# Mutations in a nanobody designed against an OmpA-like protein

The target was an OmpA-like domain-containing protein from Cytophagales, possibly a single domain of it. Its site combined a helical surface with an adjacent strand and loop.

Target sequence: MRSIILIYFVFVSGSSIAQEPKEILRSIYFGGGSYSIDSDQKENLKELVLSIPNLEFYDIKITSHTDNIGGRAFNEYLSRMRSASVIRQLILSNVPQEAIRYKDFAFDAPVFDNNTNEGRMRNRRVDILFTPIPL

Starting nanobody (VHH) sequence: ELQLVESGGGLVQAGGSLTVSCAASGSISNAPFMGWSRQAPGKERELVAEIGQNGEIYYADTVKGRFTISRDNAKNTLYLQMNSLKPEDTAMYYCAALTLYSATSYFGMYWGQGTQVTVSG

Numbering is sequential along each chain and follows no antibody scheme. The site centred on the target helix carrying Tyr77 to Leu92, where nonpolar Met81, Ala84, Ile87 and Ile91 lay alongside Arg80 and Arg88. The adjacent strand supplied Ile100, Arg101 and Tyr102. All structures and outcomes were computational predictions of the interface, not measurements. Each step was compared with the baseline, the best design up to that point.

Step 1. The prediction for arginine in place of Tyr106, in CDR3, was stronger binding. The tyrosine had hydrogen-bonded to target Arg101. The arginine still lay against that residue, despite their like charges, and formed hydrogen bonds to the backbone of target Glu98 and from its own backbone to target Tyr102. Binder Asn54 gained a backbone bond to target Tyr77, while binder Ser105 lost one to Tyr102. The new bonds may have outweighed the repulsion, and Arg106 was carried forward.

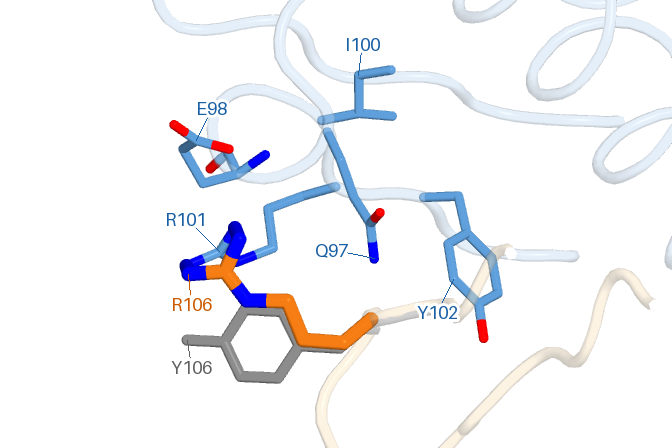
Arginine (orange) in place of Tyr106 (gray), with target residues including Glu98, Arg101 and Tyr102 in blue. Dashes in these pictures mark polar contacts in a single prediction; some don't hold up in repeat predictions, and the text doesn't count them.

Step 2. When phenylalanine was introduced in place of Leu100 in CDR3, the modelled complex was much weaker. The leucine had rested on target Arg80 and Tyr102, and the ring also reached Ala84 and Ile87. However, binder Tyr101 and Ser102 lost their backbone hydrogen bonds to target Tyr102, as did binder Phe107 to target Gln97. The extra bulk probably displaced the loop, and leucine was retained.

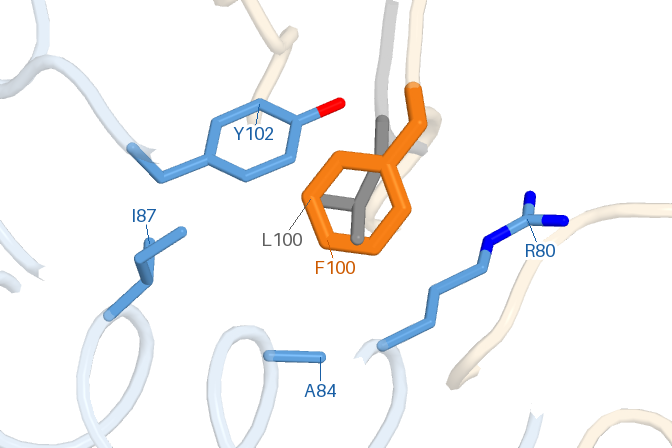
Phenylalanine in place of Leu100, with target Arg80, Ala84, Ile87 and Tyr102.

Step 3. The variant with asparagine in place of Pro32 (CDR1), isoleucine in place of Gln53 (CDR2) and phenylalanine in place of Leu100 was expected to bind more weakly than the baseline. The proline had sat against target Met81 and Ala84, whereas asparagine only grazed Arg80 and Met81. Isoleucine kept the contact with target Tyr77, and phenylalanine again covered more of the helix, but binder Asn30, Asn54 and Tyr101 lost backbone hydrogen bonds. None of these mutations was kept.

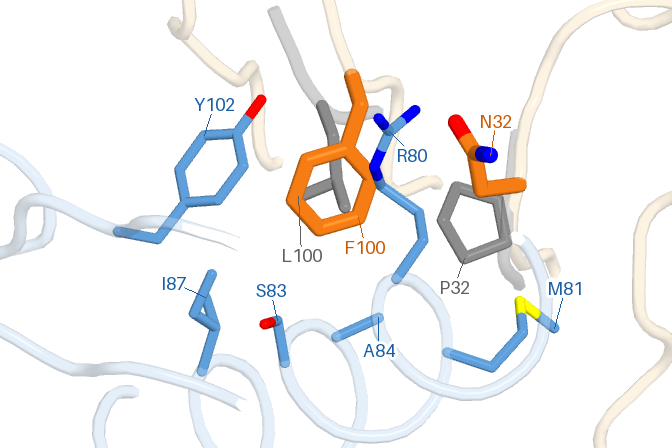
Phenylalanine in place of Leu100 and asparagine in place of Pro32, with target Arg80, Met81, Ala84 and Tyr102.

Step 4. Carrying only isoleucine in place of Gln53, the binder was predicted to attach far less firmly. Both side chains lay against target Tyr77, but binder Asn30, Asn54 and Arg106 lost backbone hydrogen bonds, which new bonds from binder Ser102 and Ser105 apparently did not offset. A branched, nonpolar residue may have shifted the binder's seating, and glutamine stayed. This mutation and Phe100 each cost more alone than the combination in step 3, so the effects were not necessarily additive.

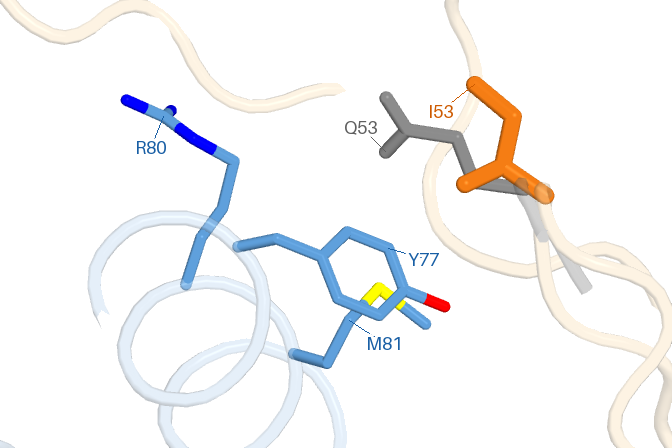
Isoleucine in place of Gln53, with target Tyr77, Arg80 and Met81.

Step 5. With isoleucine in place of Gln53, phenylalanine in place of Leu100 and proline in place of Ser102 (CDR3), predicted affinity fell sharply. The binder could not be placed reliably, leaving the new contacts unknown. Ser102 had bonded through its backbone to target Tyr102, and proline lacks an amide hydrogen, but each of the other two mutations had already been costly alone. The baseline stood.

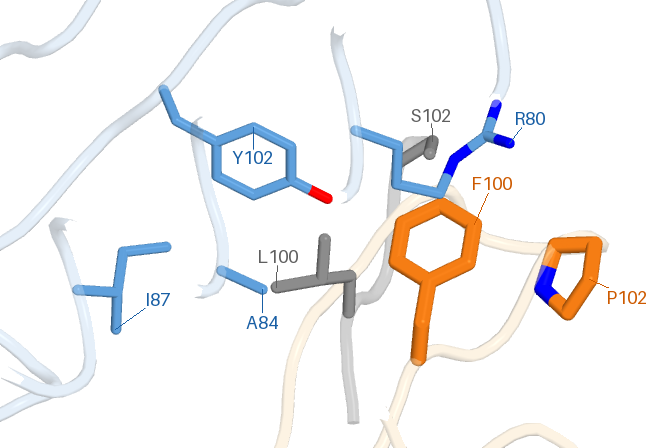
Phenylalanine in place of Leu100 and proline in place of Ser102, with target Arg80, Ala84, Ile87 and Tyr102.

Step 6. Serine in place of Asn30 and leucine in place of Phe33 (both CDR1), together with lysine in place of Glu56 (CDR2), improved predicted binding. Serine gave up a backbone bond to target Arg80. Leucine kept the ring's contacts with target Met81 and Ala84 but not those with Tyr35 and Ser85. Lysine stayed against target Tyr35 but hydrogen-bonded to Ser36 instead. Elsewhere, binder Glu44 gained a salt bridge to target Lys46 and binder Leu98 met target Ile87, although binder Pro32 and Gln53 lost some packing. The gain may have reflected this broader resettling, and no single mutation could be credited. All three entered the baseline.

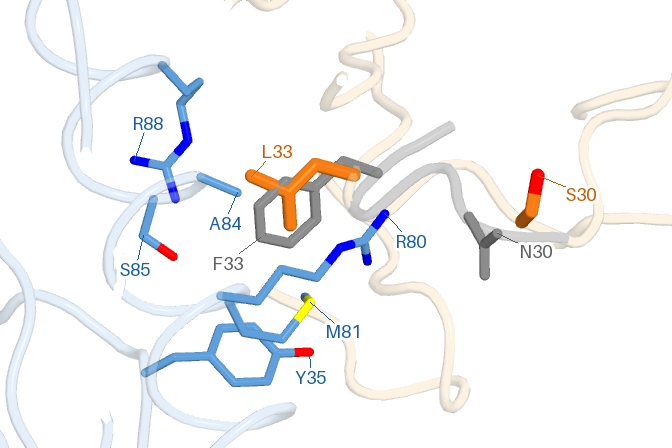
Leucine in place of Phe33 and serine in place of Asn30, with target Tyr35, Arg80, Met81 and Ala84.

Step 7. The prediction for arginine in place of Ala103, in CDR3, was essentially unchanged binding. Neither residue made a lasting contact with the target, which probably explained why the added size and charge mattered so little. Alanine was kept.

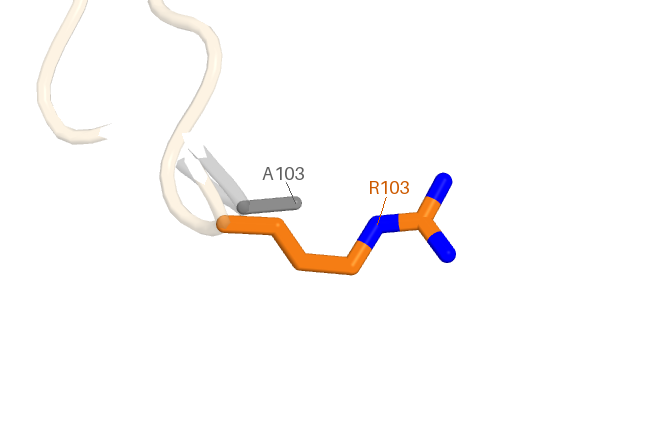
Arginine in place of Ala103, with no target residue near enough to be drawn.

Step 8. When phenylalanine in place of Leu33 was combined with tyrosine in place of both Leu100 and Arg106, the modelled complex was much weaker. No dependable arrangement emerged to show what became of the contacts with the target helix and strand. Two mutations restored starting residues, while the third put another ring at position 100. Crowding there was plausible but was not isolated, and the variant was dropped.

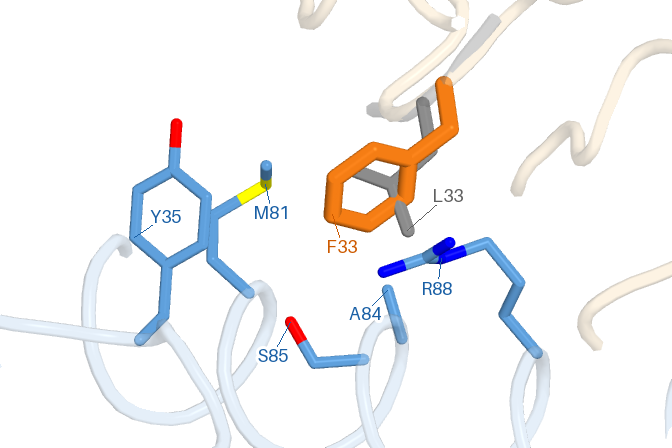
Phenylalanine in place of Leu33, with target Tyr35, Met81, Ala84 and Ser85.

Step 9. The variant with phenylalanine in place of Glu50 (CDR2), proline in place of Tyr101 and histidine in place of Phe107 (both CDR3) was expected to bind far more weakly. Its position on the target was uncertain. The original residues had supplied, respectively, a salt bridge to target Arg88, a backbone bond to Tyr102, and packing against Ile87, Ile91, Gln97 and Ile100. Disturbing any of these could have contributed, and the baseline was unchanged.

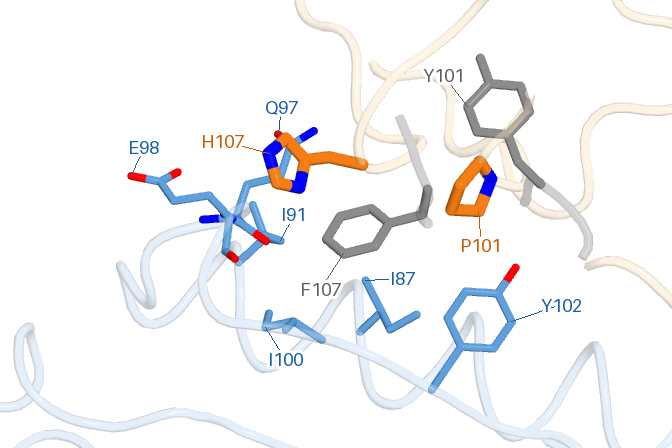
Histidine in place of Phe107 and proline in place of Tyr101, laid onto the baseline's pose, with target Ile87, Ile91, Gln97 and Tyr102.

Step 10. Carrying aspartate in place of Leu100, the binder was predicted to attach much less firmly. Although leucine's neighbour, target Arg80, offered an opposite charge, no credible binding geometry resulted. Burying a carboxylate was presumably costly. With step 2, this suggested a need for a medium-sized nonpolar side chain, and leucine remained.

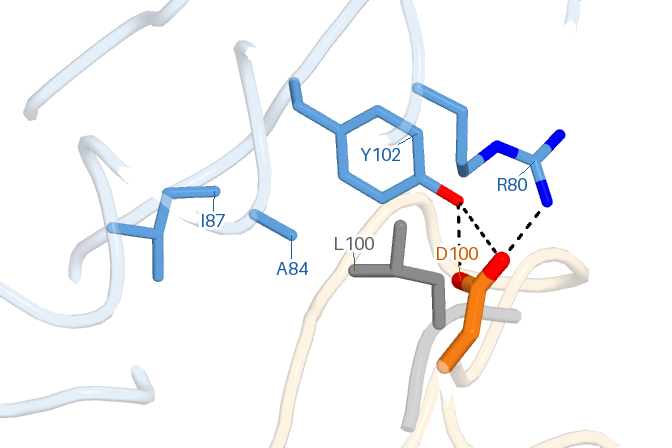
Aspartate in place of Leu100, with target Arg80, Ala84, Ile87 and Tyr102.

Step 11. With threonine in place of Leu33, computed affinity dropped steeply. Leucine had covered target Met81 and Ala84, whereas threonine only brushed Met81 and Arg88. It was probably too short and polar for this patch and was not adopted.

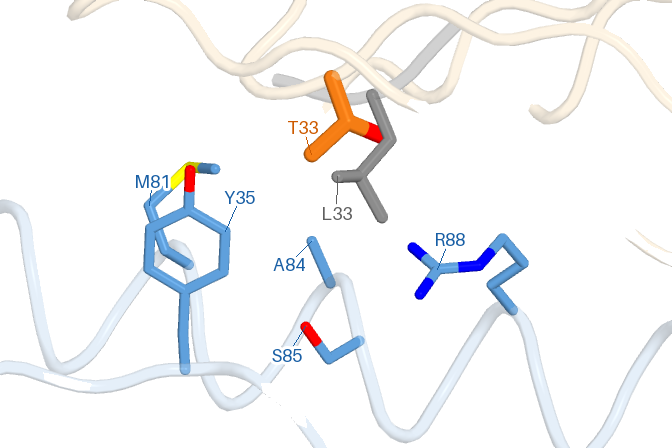
Threonine in place of Leu33, with target Met81, Ala84 and Arg88.

Step 12. Tyrosine in place of Phe107 greatly weakened predicted binding. The phenylalanine had nestled among target Ile87, Ile91 and Ile100, with a backbone bond to Gln97. The variant could not be positioned with confidence, but the only chemical addition was a hydroxyl, which may have lacked room or a polar partner. Phenylalanine was retained.

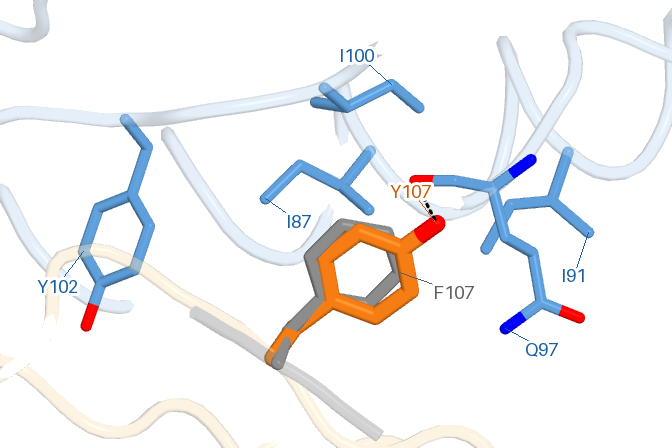
Tyrosine in place of Phe107, with target Ile87, Ile91, Gln97 and Ile100.

Step 13. For glutamate in place of Ser30, threonine in place of Tyr58 (CDR2) and leucine in place of Met109 (CDR3), the prediction was much weaker binding. Glutamate restored a backbone bond to target Arg80, threonine lost a marginal contact with target Lys42, and leucine, like methionine, skimmed target Ile91 and Gln97. Binder Arg106 lost its backbone bond to target Tyr102. These modest changes did not readily explain so large a loss. All three mutations were discarded.

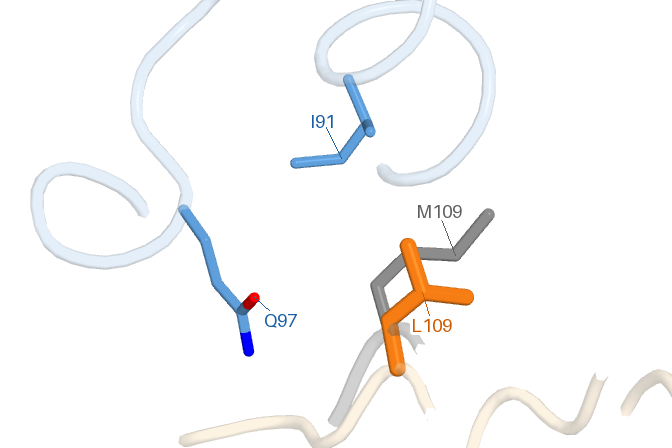
Leucine in place of Met109, with target Ile91 and Gln97.

Step 14. When tryptophan was introduced in place of Leu33, the modelled complex was far weaker. The indole lay against target Arg88 instead of Met81 and Ala84. Binder Ser30, Pro32 and Ser105 gained contacts, but binder Glu44 lost its salt bridge and Arg106 its backbone bond. Tryptophan seemed too large for the space that leucine filled, and the baseline stood.

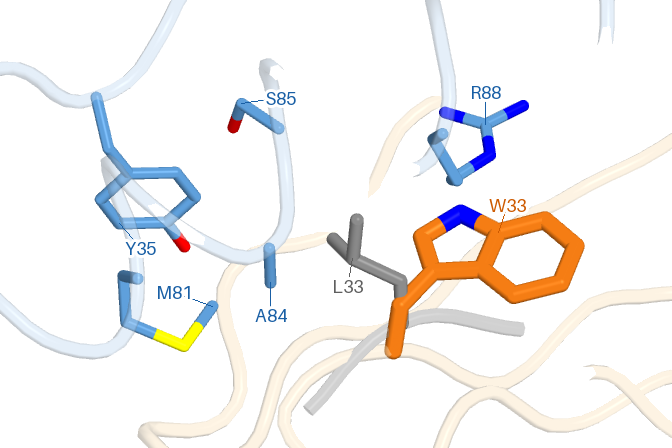
Tryptophan in place of Leu33, with target Met81, Ala84 and Arg88.

Step 15. The variant with isoleucine in place of Glu50 was expected to bind much more weakly than the baseline. It gave no trustworthy model of the complex. Isoleucine could not reproduce the glutamate's salt bridge to target Arg88, suggesting that this charge pair helped anchor the binder. Glutamate stayed.

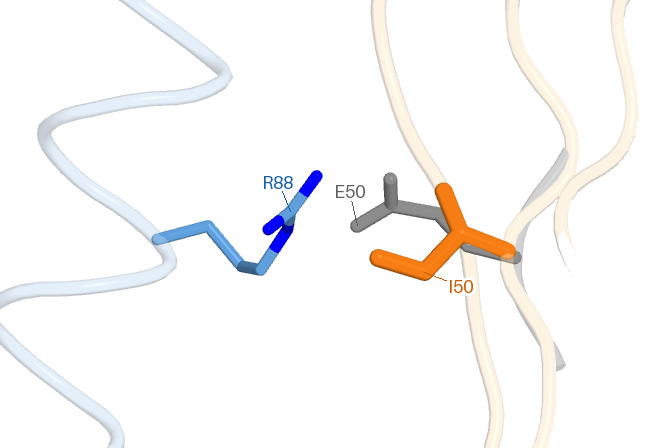
Isoleucine in place of Glu50, laid onto the baseline's pose, with target Arg88.

Step 16. Carrying leucine in place of Pro32, the binder was predicted to attach far more firmly. In the baseline, proline had rested only on target Met81, whereas leucine spanned Arg80, Met81 and Ala84. Greater nonpolar reach was the likely reason, consistent with the scant contact made by the similarly sized but polar asparagine in step 3. Leu32 was kept.

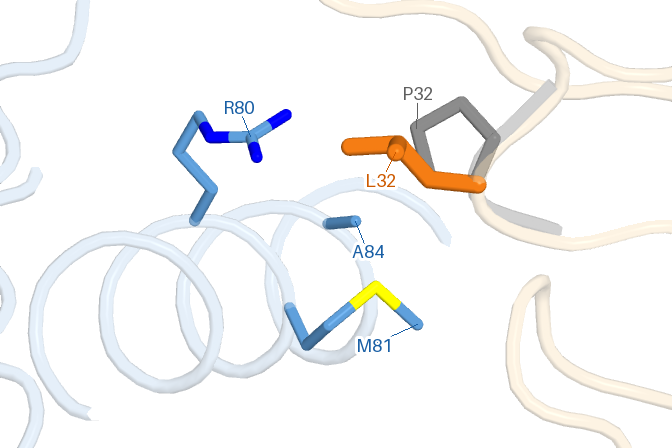
Leucine in place of Pro32, with target Arg80, Met81 and Ala84.

The best design came from step 16 and differed from the start by Ser30, Leu32, Leu33, Lys56 and Arg106. Its interface was modelled with confidence, and its predicted binding was far stronger than that of the starting nanobody.

Final sequence: ELQLVESGGGLVQAGGSLTVSCAASGSISSALLMGWSRQAPGKERELVAEIGQNGKIYYADTVKGRFTISRDNAKNTLYLQMNSLKPEDTAMYYCAALTLYSATSRFGMYWGQGTQVTVSG

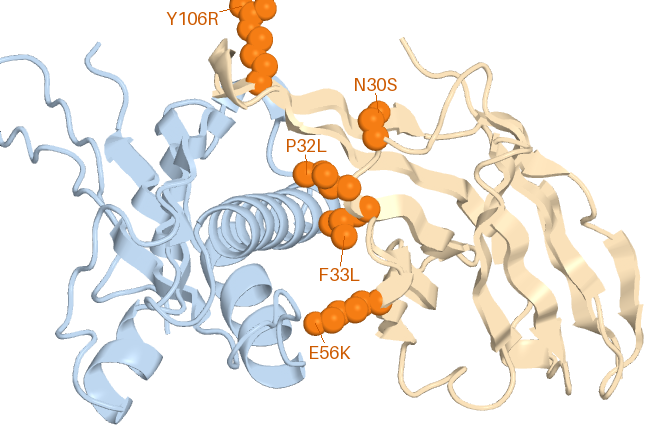
The final complex, with the target in pale blue, the binder in pale orange and side chains that differ from the start as orange spheres.

Overall, the predictions favored leucine-sized nonpolar side chains at binder positions 32, 33 and 100, covering the target helix around Arg80, Met81 and Ala84. They also favored phenylalanine at 107 among the target's isoleucines, glutamate at 50 opposite target Arg88, glutamine over isoleucine at 53, and arginine over tyrosine at 106. The preferred CDR3 arrangement kept its backbone hydrogen bonds to target Tyr102 and Gln97. The predictions argued against a ring or negative charge at 100, a small polar or very large residue at 33, an added hydroxyl at 107, and loss of the acid at 50. Extra packing was disfavored where it came at the expense of those backbone bonds.